The binder covered a surface made mostly of loops, with a little helix, where hydrophobic side chains lay beside positively charged ones. That surface belonged to death-associated inhibitor of apoptosis 2-like, a protein from Protostomia, and the sequence may represent just one of its domains.

Target: MILLEKLASLEEENRALKDARSCKVCMRREAVITFLPCGHLATCQYCAPAFRRCIICRKRITAINRIVLA

Starting antibody Fv: VH: QVQLQESGPGLVKPSQTLSLTCSFSGFSLSTRGQGVGWIRQPSGKGLEWLAHIWYSGSTYYNPSLKSRLTISKDTSKNQVSLKITSVTAADTAVYFCARLRGGGRGPSDWGQGTLVTVSS VL: DIQMTQSTSSLSASVGDRVTITCRASQDIDVFLSWYQQKPGKAVKLLIYYASFLKSGVPSRFSGSGSGTDYTLTISSLQQEDFATYFCLQTLEDPLTFGQGTKLEIK

The two are predicted to dock like this:
């Protein structure tokens, strides 16, 4: 049924958008920590301390910045 | 629910090209951060990463096999293919495909594997 | 390439035992390490990623630790279903490389 196929597609897209904003470690909380100097937004505040390297680009982390999202 | 299934020829003669297909459900390669990879295991031996492809079309190959490998995707069919040219008995193994997600966690969900035997 | 070594290829244990499996990297991998469980005829199962994070649905008796080049997987109280082969994977750089595996057998 065309309507059911459309609903399934929208549900998949919504799930993908939530995953994109989620902490890449726990996948439960929003990503709010930017690793410096690379600038990648990758983790929630609780997962970030486990890492010495950015989980996105593998560059050494020298600092973190917690972002404020609109 | 994520599921992956490998299909392949079972038996391939030396010097031929081995073609494998991974069919999957529960995720899409149209989605950012998704990927599919291929891993093999010769009988009684360890696991060897072969190649992977990301949602973007970016590909990565194991350097020891790179000249013989081609990975490709058909996003609309939820399929990823691997070809290995000029096979020898050393290519006899169980072949697995697996889902990759961004962030470098490694393969998260695996198929059950398909045996490919290279024999005259 | 980063090489991963599991020095013990086979380990015998009884139900209820605490079991530790080790994995050593040829260079510092900064916790970019995952642990997998393989049973004959079944899909390989991810247990632990980033050295110490338990995948959802994996029993809490599994834990991981380590840093630098040395990593461990611990099963705190071995169950019947835990007899399997366990291997590590470094995820710091391509090519992804696996340890050779440690087969956990019934004593």
């Amino acid at each position: 049924m065309i309507l059911l196929e459309k609903l399934a597609s929208l549900e998949e897209e919504n799930r993908a958008l939530k995953d994109a904003r989620s902490c890449k470690v726990c996948m439960r909380r929003e990503a709010v920590i930017t690793f410096l100097p690379c600038g990648h937004l990758a983790t929630c505040q609780y997962c970030a301390p486990a890492f010495r390297r950015c989980i996105i680009c593998r560059k050494r982390i020298t600092a973190i910045n917690r972002i404020v999202l609109a | 629910q994520v599921q992956l299934q490998e299909s392949g020829p079972g038996l391939v003669k030396p010097s031929q090209t081995l073609s494998l297909t991974c069919s999957f459900s529960g995720f899409s390669l149209s989605t950012r951060g998704q990927g599919v990879g291929w891993i093999r295991q010769p009988s009684g031996k360890g696991l060897e990463w072969l190649a992977h492809i990301w949602y973007s079309g970016s590909t990565y190959y194991n350097p020891s096999l790179k000249s013989r490998l081609t990975i490709s995707k058909d996003t609309s069919k939820n399929q990823v293919s691997l070809k290995i040219t000029s096979v020898t008995a050393a290519d006899t193994a169980v072949y697995f495909c697996a889902r990759l997600r961004g962030g470098g966690r490694g393969p998260s969900d695996w198929g059950q594997g398909t045996l490919v035997t290279v024999s005259s | 390439d980063i090489q991963m070594t599991q020095s013990t290829s086979s380990l015998s244990a009884s139900v209820g035992d605490r079991v530790t499996i080790t994995c050593r990297a040829s260079q510092d991998i900064d916790v970019f390490l995952s642990w997998y469980q393989q049973k004959p005829g079944k899909a390989v199962k991810l247990l632990i990623y980033y050295a110490s994070f338990l995948k959802s649905g994996v029993p809490s008796r599994f834990s991981g630790s380590g840093s630098g080049t040395d990593y461990t997987l611990t099963i705190s109280s071995l169950q019947q279903e835990d007899f399997a082969t366990y291997f590590c994977l470094q995820t710091l750089e391509d090519p992804l490389t696996f340890g050779q595996g440690t087969k956990l057998e019934i004593k």

Every structure and outcome here was computed, and none came from a binding experiment. Numbering runs sequentially along each chain. Antibody residues are marked heavy or light, and unmarked residues belong to the target. Each mutant was built on and compared with the reference, the best design up to that point.

The first mutant combined heavy S28P with light L92Y. Heavy S28, in CDR-H1, had no steady contact, while light L92, in CDR-L3, lay against R58 and hydrogen-bonded to it through its own backbone. Predicted binding was much weaker. The mutant could not be placed reliably on the target, so neither mutation could be singled out.

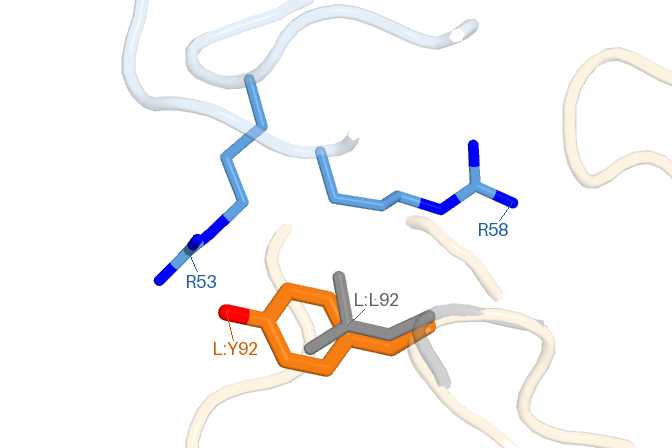
Light L92Y near R53 and R58, overlaid on the reference pose, with the old side chain gray, the new one orange and target residues blue. Throughout, dashed lines are the polar contacts of just the one model drawn; some don't hold up in repeat predictions, and the text doesn't count them.

Next came heavy V36I in CDR-H1 and heavy W54R in CDR-H2, where neither original residue touched the target consistently. The pair was predicted to boost binding, and both mutations entered the reference. The new residues made no steady contact either, although light F53 now reached F51. Any benefit was probably indirect, and the contacts did not reveal its source.

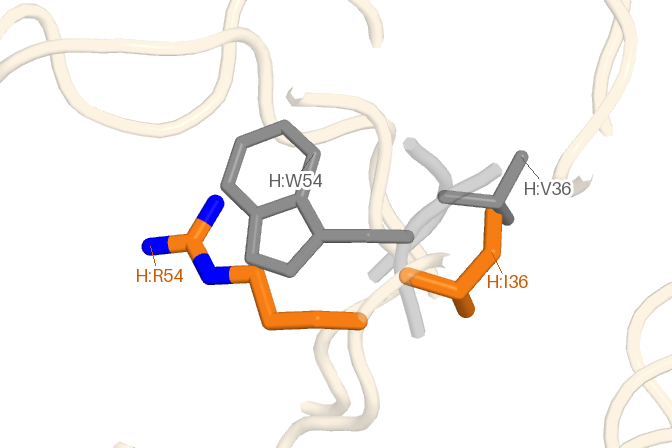
Heavy V36I and heavy W54R, with no target residue near enough to draw.

Light D30L was then paired with light Y49K. In CDR-L1, light D30 formed salt bridges with R52, R53 and R60, while the framework residue light Y49 rested on V25 and hydrogen-bonded to its backbone. Predicted affinity fell sharply, and no trustworthy pose emerged. Removing an acid and adding a base plausibly suited this positive surface poorly, though the two effects were not separated.

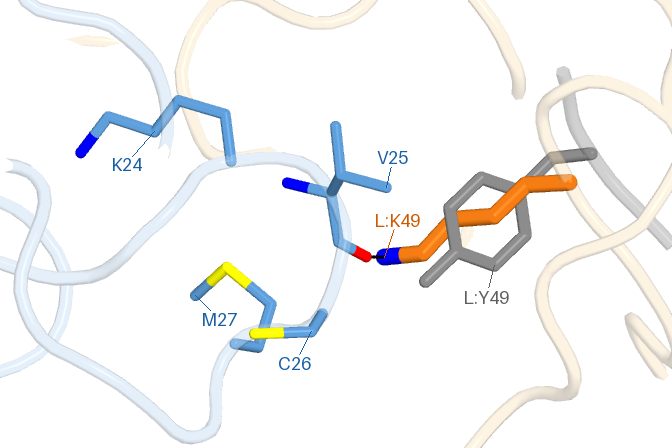
Light Y49K beside K24, V25, C26 and M27.

Light L92Y was also tried alone, replacing the leucine that lay against R58. The predicted effect was negative. Tyrosine kept the R58 contacts and both packed against and hydrogen-bonded to R53, but light D30 lost its salt bridge to R53 and light F53 left F51. The ring may have won its contacts at its neighbors' expense.

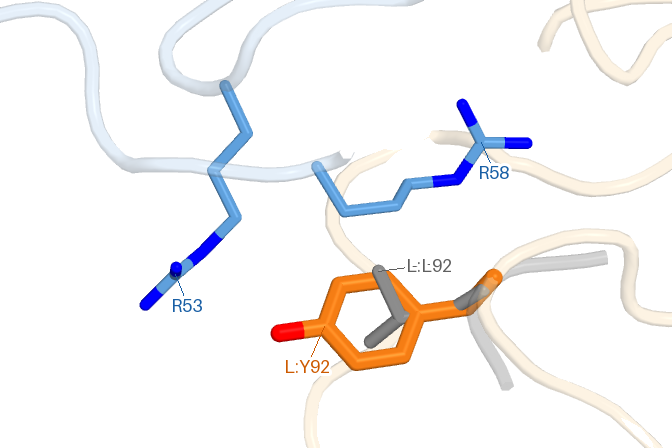
Light L92Y with R53 and R58.

Another mutant joined light Y49M to light L92E, changing the tyrosine that held V25 and the leucine beside R58. It was predicted to destabilize the complex severely, and its position on the target was uncertain. Methionine lacks the tyrosine hydroxyl, so a weakened hold on V25 was one possible cause, but the glutamate could also have contributed.

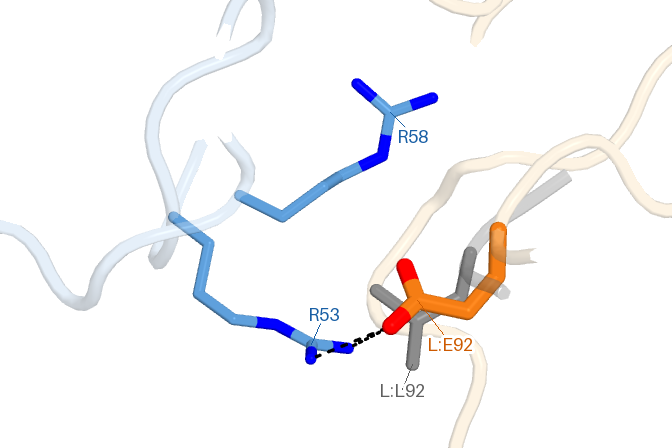
Light L92E next to R53 and R58.

Heavy G33T altered a CDR-H1 glycine with no lasting target contact. Predicted binding was essentially unchanged, and the reference stood. Threonine made no steady contact either, which suggested that this position had little influence on the interface.

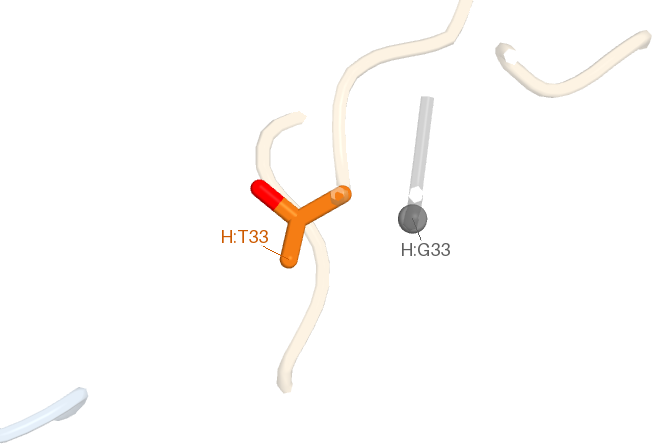
Heavy G33T, with no target residue within drawing range.

Light Y50W enlarged a CDR-L2 ring that sat against the hydrophobic patch of V25, F51 and I55. This was predicted to diminish binding greatly. Tryptophan retained V25 and F51 but lost I55, and neighboring light Y49 lost both its packing and its hydrogen bond with V25. Light D30 also traded its R53 salt bridge for backbone hydrogen bonds. The larger ring probably fitted the patch poorly and displaced its neighbor.

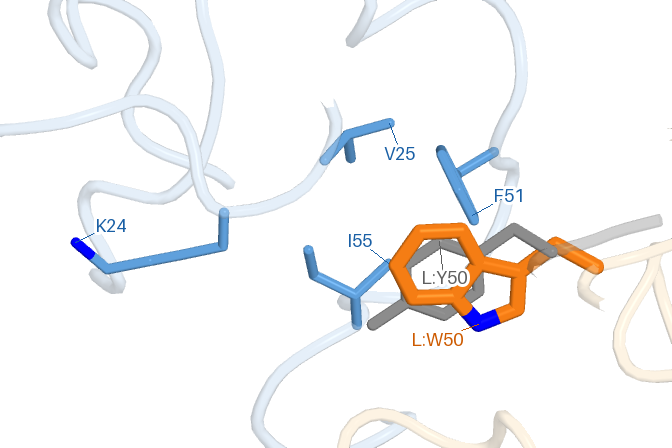
Light Y50W among K24, V25, F51 and I55.

Light L92D put an acid in place of the leucine touching R58. Predicted affinity fell. Aspartate did form salt bridges with R53 and R58, but light D30 lost its salt bridge and packing with R53, turning toward the target backbone, and light Y49 stopped packing against V25. The two acids may have competed for R53, so a complementary charge was not enough.

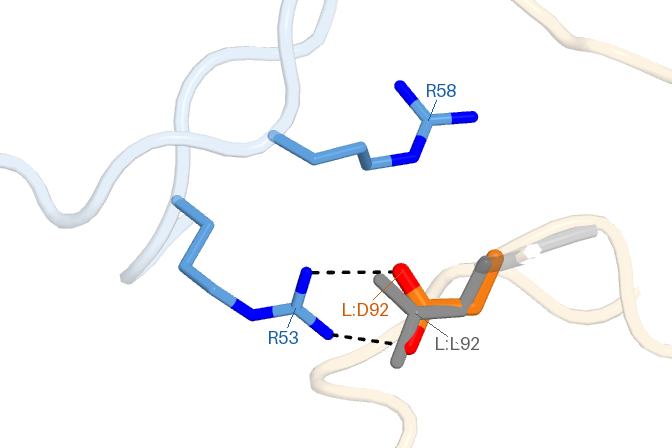
Light L92D with R53 and R58.

Heavy G104S and light Y50H were tested together. Heavy G104, in CDR-H3, only grazed I55 and R58, whereas light Y50 contacted V25, F51 and I55. The predicted effect was neutral, and neither mutation was kept. Serine hydrogen-bonded to R58 and the I55 backbone, and light D94 gained a salt bridge with R58. Histidine kept F51 and I55 but gave up V25, while light F32 and light L92 no longer packed against R58. Gains and losses may have cancelled.

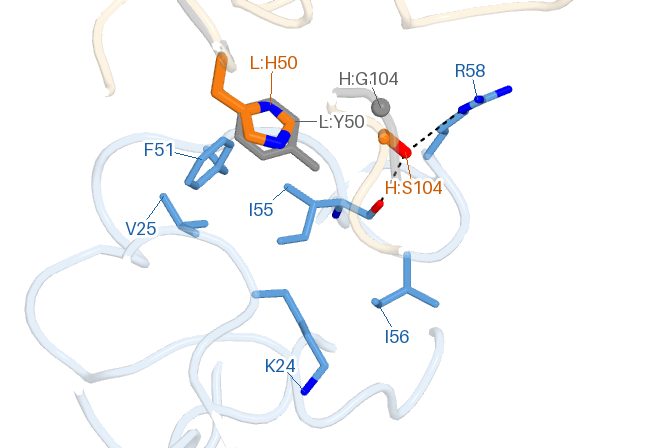
Light Y50H and heavy G104S with K24, V25, F51, I55, I56 and R58.

Light D30E lengthened the acid that bridged R52, R53 and R60. Predicted binding was weaker. Glutamate still paired with R53 and R60 but missed R52. Heavy G104 gained a hydrogen bond to R58, but light L92 stopped packing there and light F53 lost A50 and F51. With the charge unchanged, the extra methylene probably spoiled the geometry.

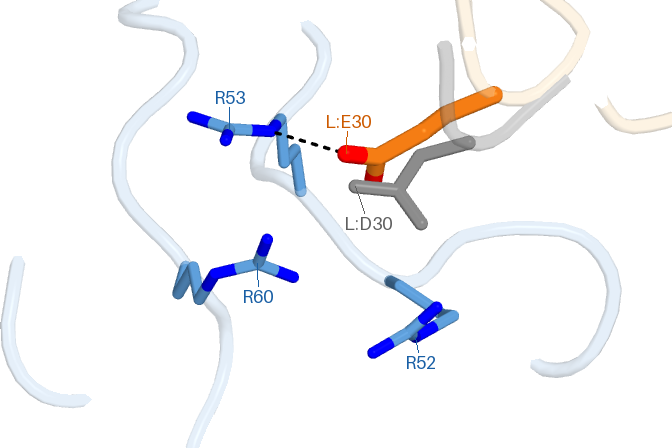
Light D30E facing R52, R53 and R60.

Heavy R105L replaced a CDR-H3 arginine that merely brushed K24 and M27. Predicted affinity stayed about level, and arginine was retained. Leucine found no steady partner, so apparently little was lost or gained at this edge of the interface.

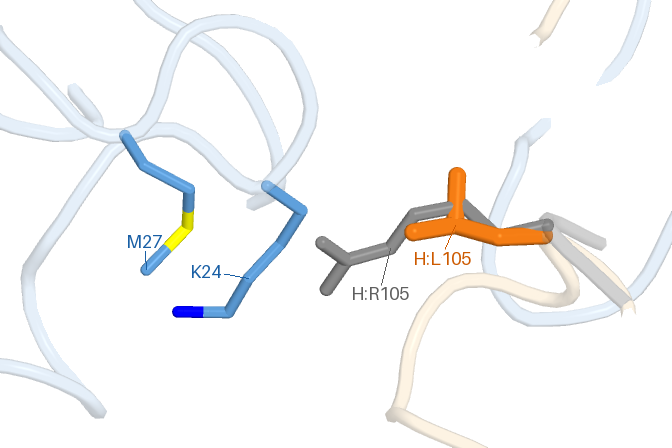
Heavy R105L near K24 and M27.

Heavy G104H was combined with light L92G, changing the glycine that skimmed I55 and R58 and the leucine that lay against R58. Together they were predicted to stabilize the complex, and both were carried forward. Histidine packed against I56 and R58 and hydrogen-bonded to the I56 backbone, while light G92 made a main-chain hydrogen bond to R53. Light D30 exchanged its R53 salt bridge for hydrogen bonds to the backbone of R52 and R53. The heavy chain may have taken over the packing against R58, but neither mutation was tested alone.

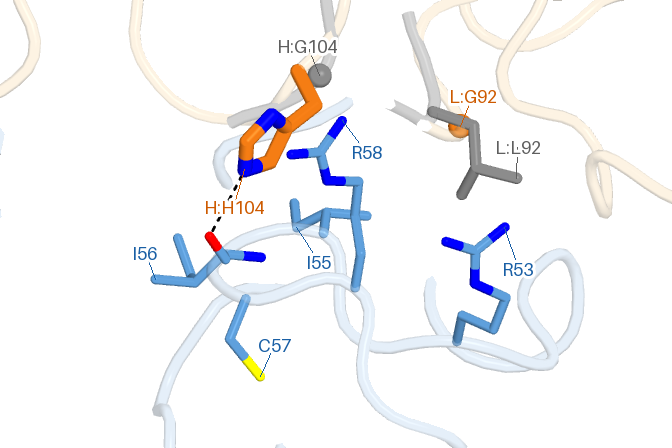
Heavy G104H and light L92G with R53, I55, I56, C57 and R58.

Light G92Y then replaced the glycine whose backbone bonded to R53. The predicted effect was strongly negative. Tyrosine packed against R53 and hydrogen-bonded to it and to R58, but the salt bridge between light D94 and R58 disappeared. As it had earlier, a ring here seemed to disturb the arrangement around these arginines.

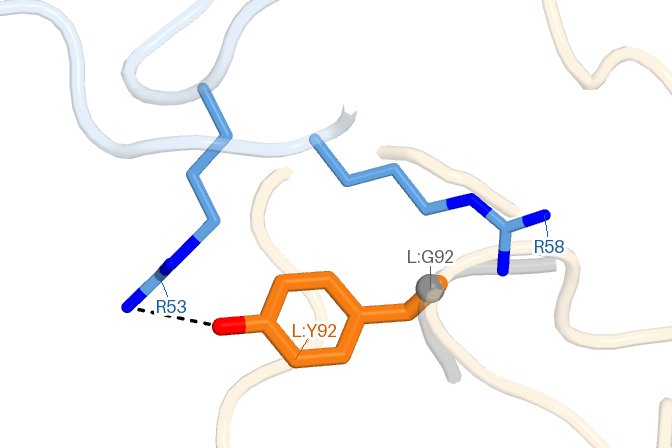
Light G92Y between R53 and R58.

Heavy G102Y added a ring at a CDR-H3 position that had no stable contact. Predicted affinity rose, and this mutant became the reference. Tyrosine packed against K24 and I56, and heavy H104 gained a backbone-to-backbone hydrogen bond with I55. The ring probably covered unused nonpolar surface, including the hydrocarbon part of the lysine, and may have steadied the loop.

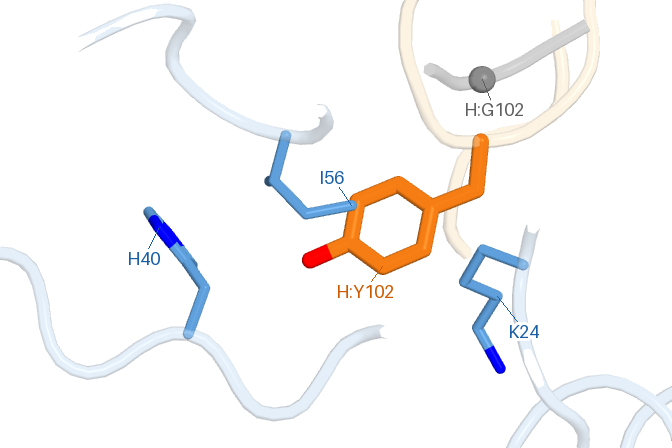
Heavy G102Y with K24, H40 and I56.

Heavy R105Y was paired with light F32L. By then heavy R105 hydrogen-bonded to the K24 backbone, while light F32, in CDR-L1, lay against R53, I55 and R58. Predicted binding was far weaker. Tyrosine only skimmed K24, leucine held no steady contact, and light G92 lost its bond to R53, although heavy H104 gained packing against I55. Losing the central phenylalanine was the likelier cause, since heavy position 105 had tolerated leucine, but that test had used an earlier reference.

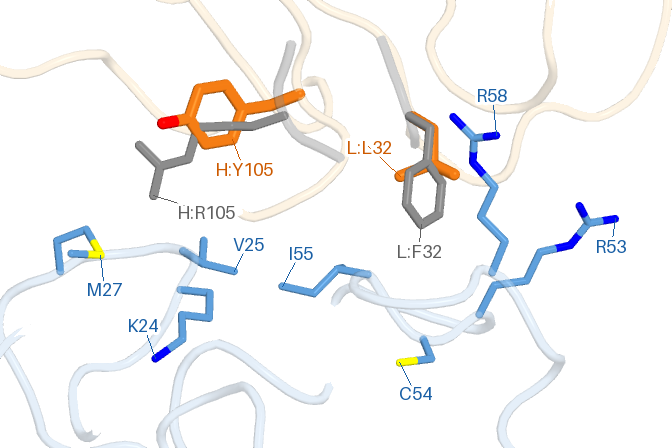
Light F32L and heavy R105Y with K24, V25, M27, R53, C54, I55 and R58.

The best design overall carried heavy V36I, W54R, G102Y and G104H with light L92G. Its interface was modelled with confidence, and its predicted binding was much stronger than that of the starting antibody.

Final design: VH: QVQLQESGPGLVKPSQTLSLTCSFSGFSLSTRGQGIGWIRQPSGKGLEWLAHIRYSGSTYYNPSLKSRLTISKDTSKNQVSLKITSVTAADTAVYFCARLRYGHRGPSDWGQGTLVTVSS VL: DIQMTQSTSSLSASVGDRVTITCRASQDIDVFLSWYQQKPGKAVKLLIYYASFLKSGVPSRFSGSGSGTDYTLTISSLQQEDFATYFCLQTGEDPLTFGQGTKLEIK

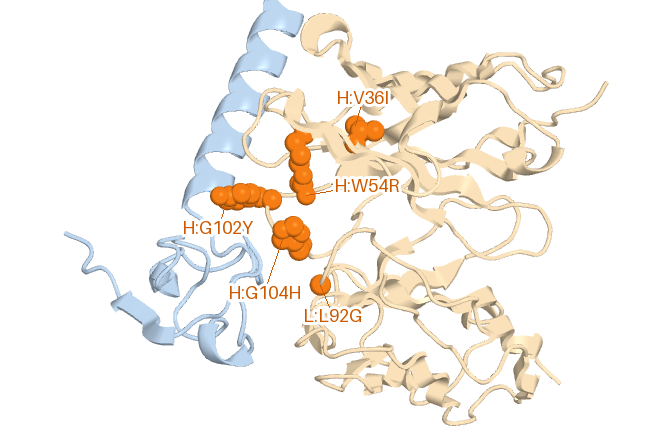
The whole final complex, with the target pale blue, the binder pale orange and side chains that differ from the start as orange spheres.

For this target, the predictions favored aromatic cover over the hydrophobic patch: light Y49 on V25, light Y50 on V25, F51 and I55, and light F53 on V25, C47 and A50. Beside them, light F32 spanned R53, I55 and R58. The arginines suited well-placed acids, with light D28 and the short light D30 at R52 and light D94 at R58. In CDR-H3, the predictions favored tyrosine at heavy 102 against K24 and I56, and histidine at heavy 104 against I56 and R58, at least when paired with glycine at light 92.

They disfavored tryptophan at light 50, glutamate at light 30, and tyrosine or aspartate at light 92. Replacing light Y49 or light F32 also looked risky, though both were changed only alongside other mutations. New contacts tended to help predicted binding when they covered free surface, and to hurt when they unsettled neighboring interactions.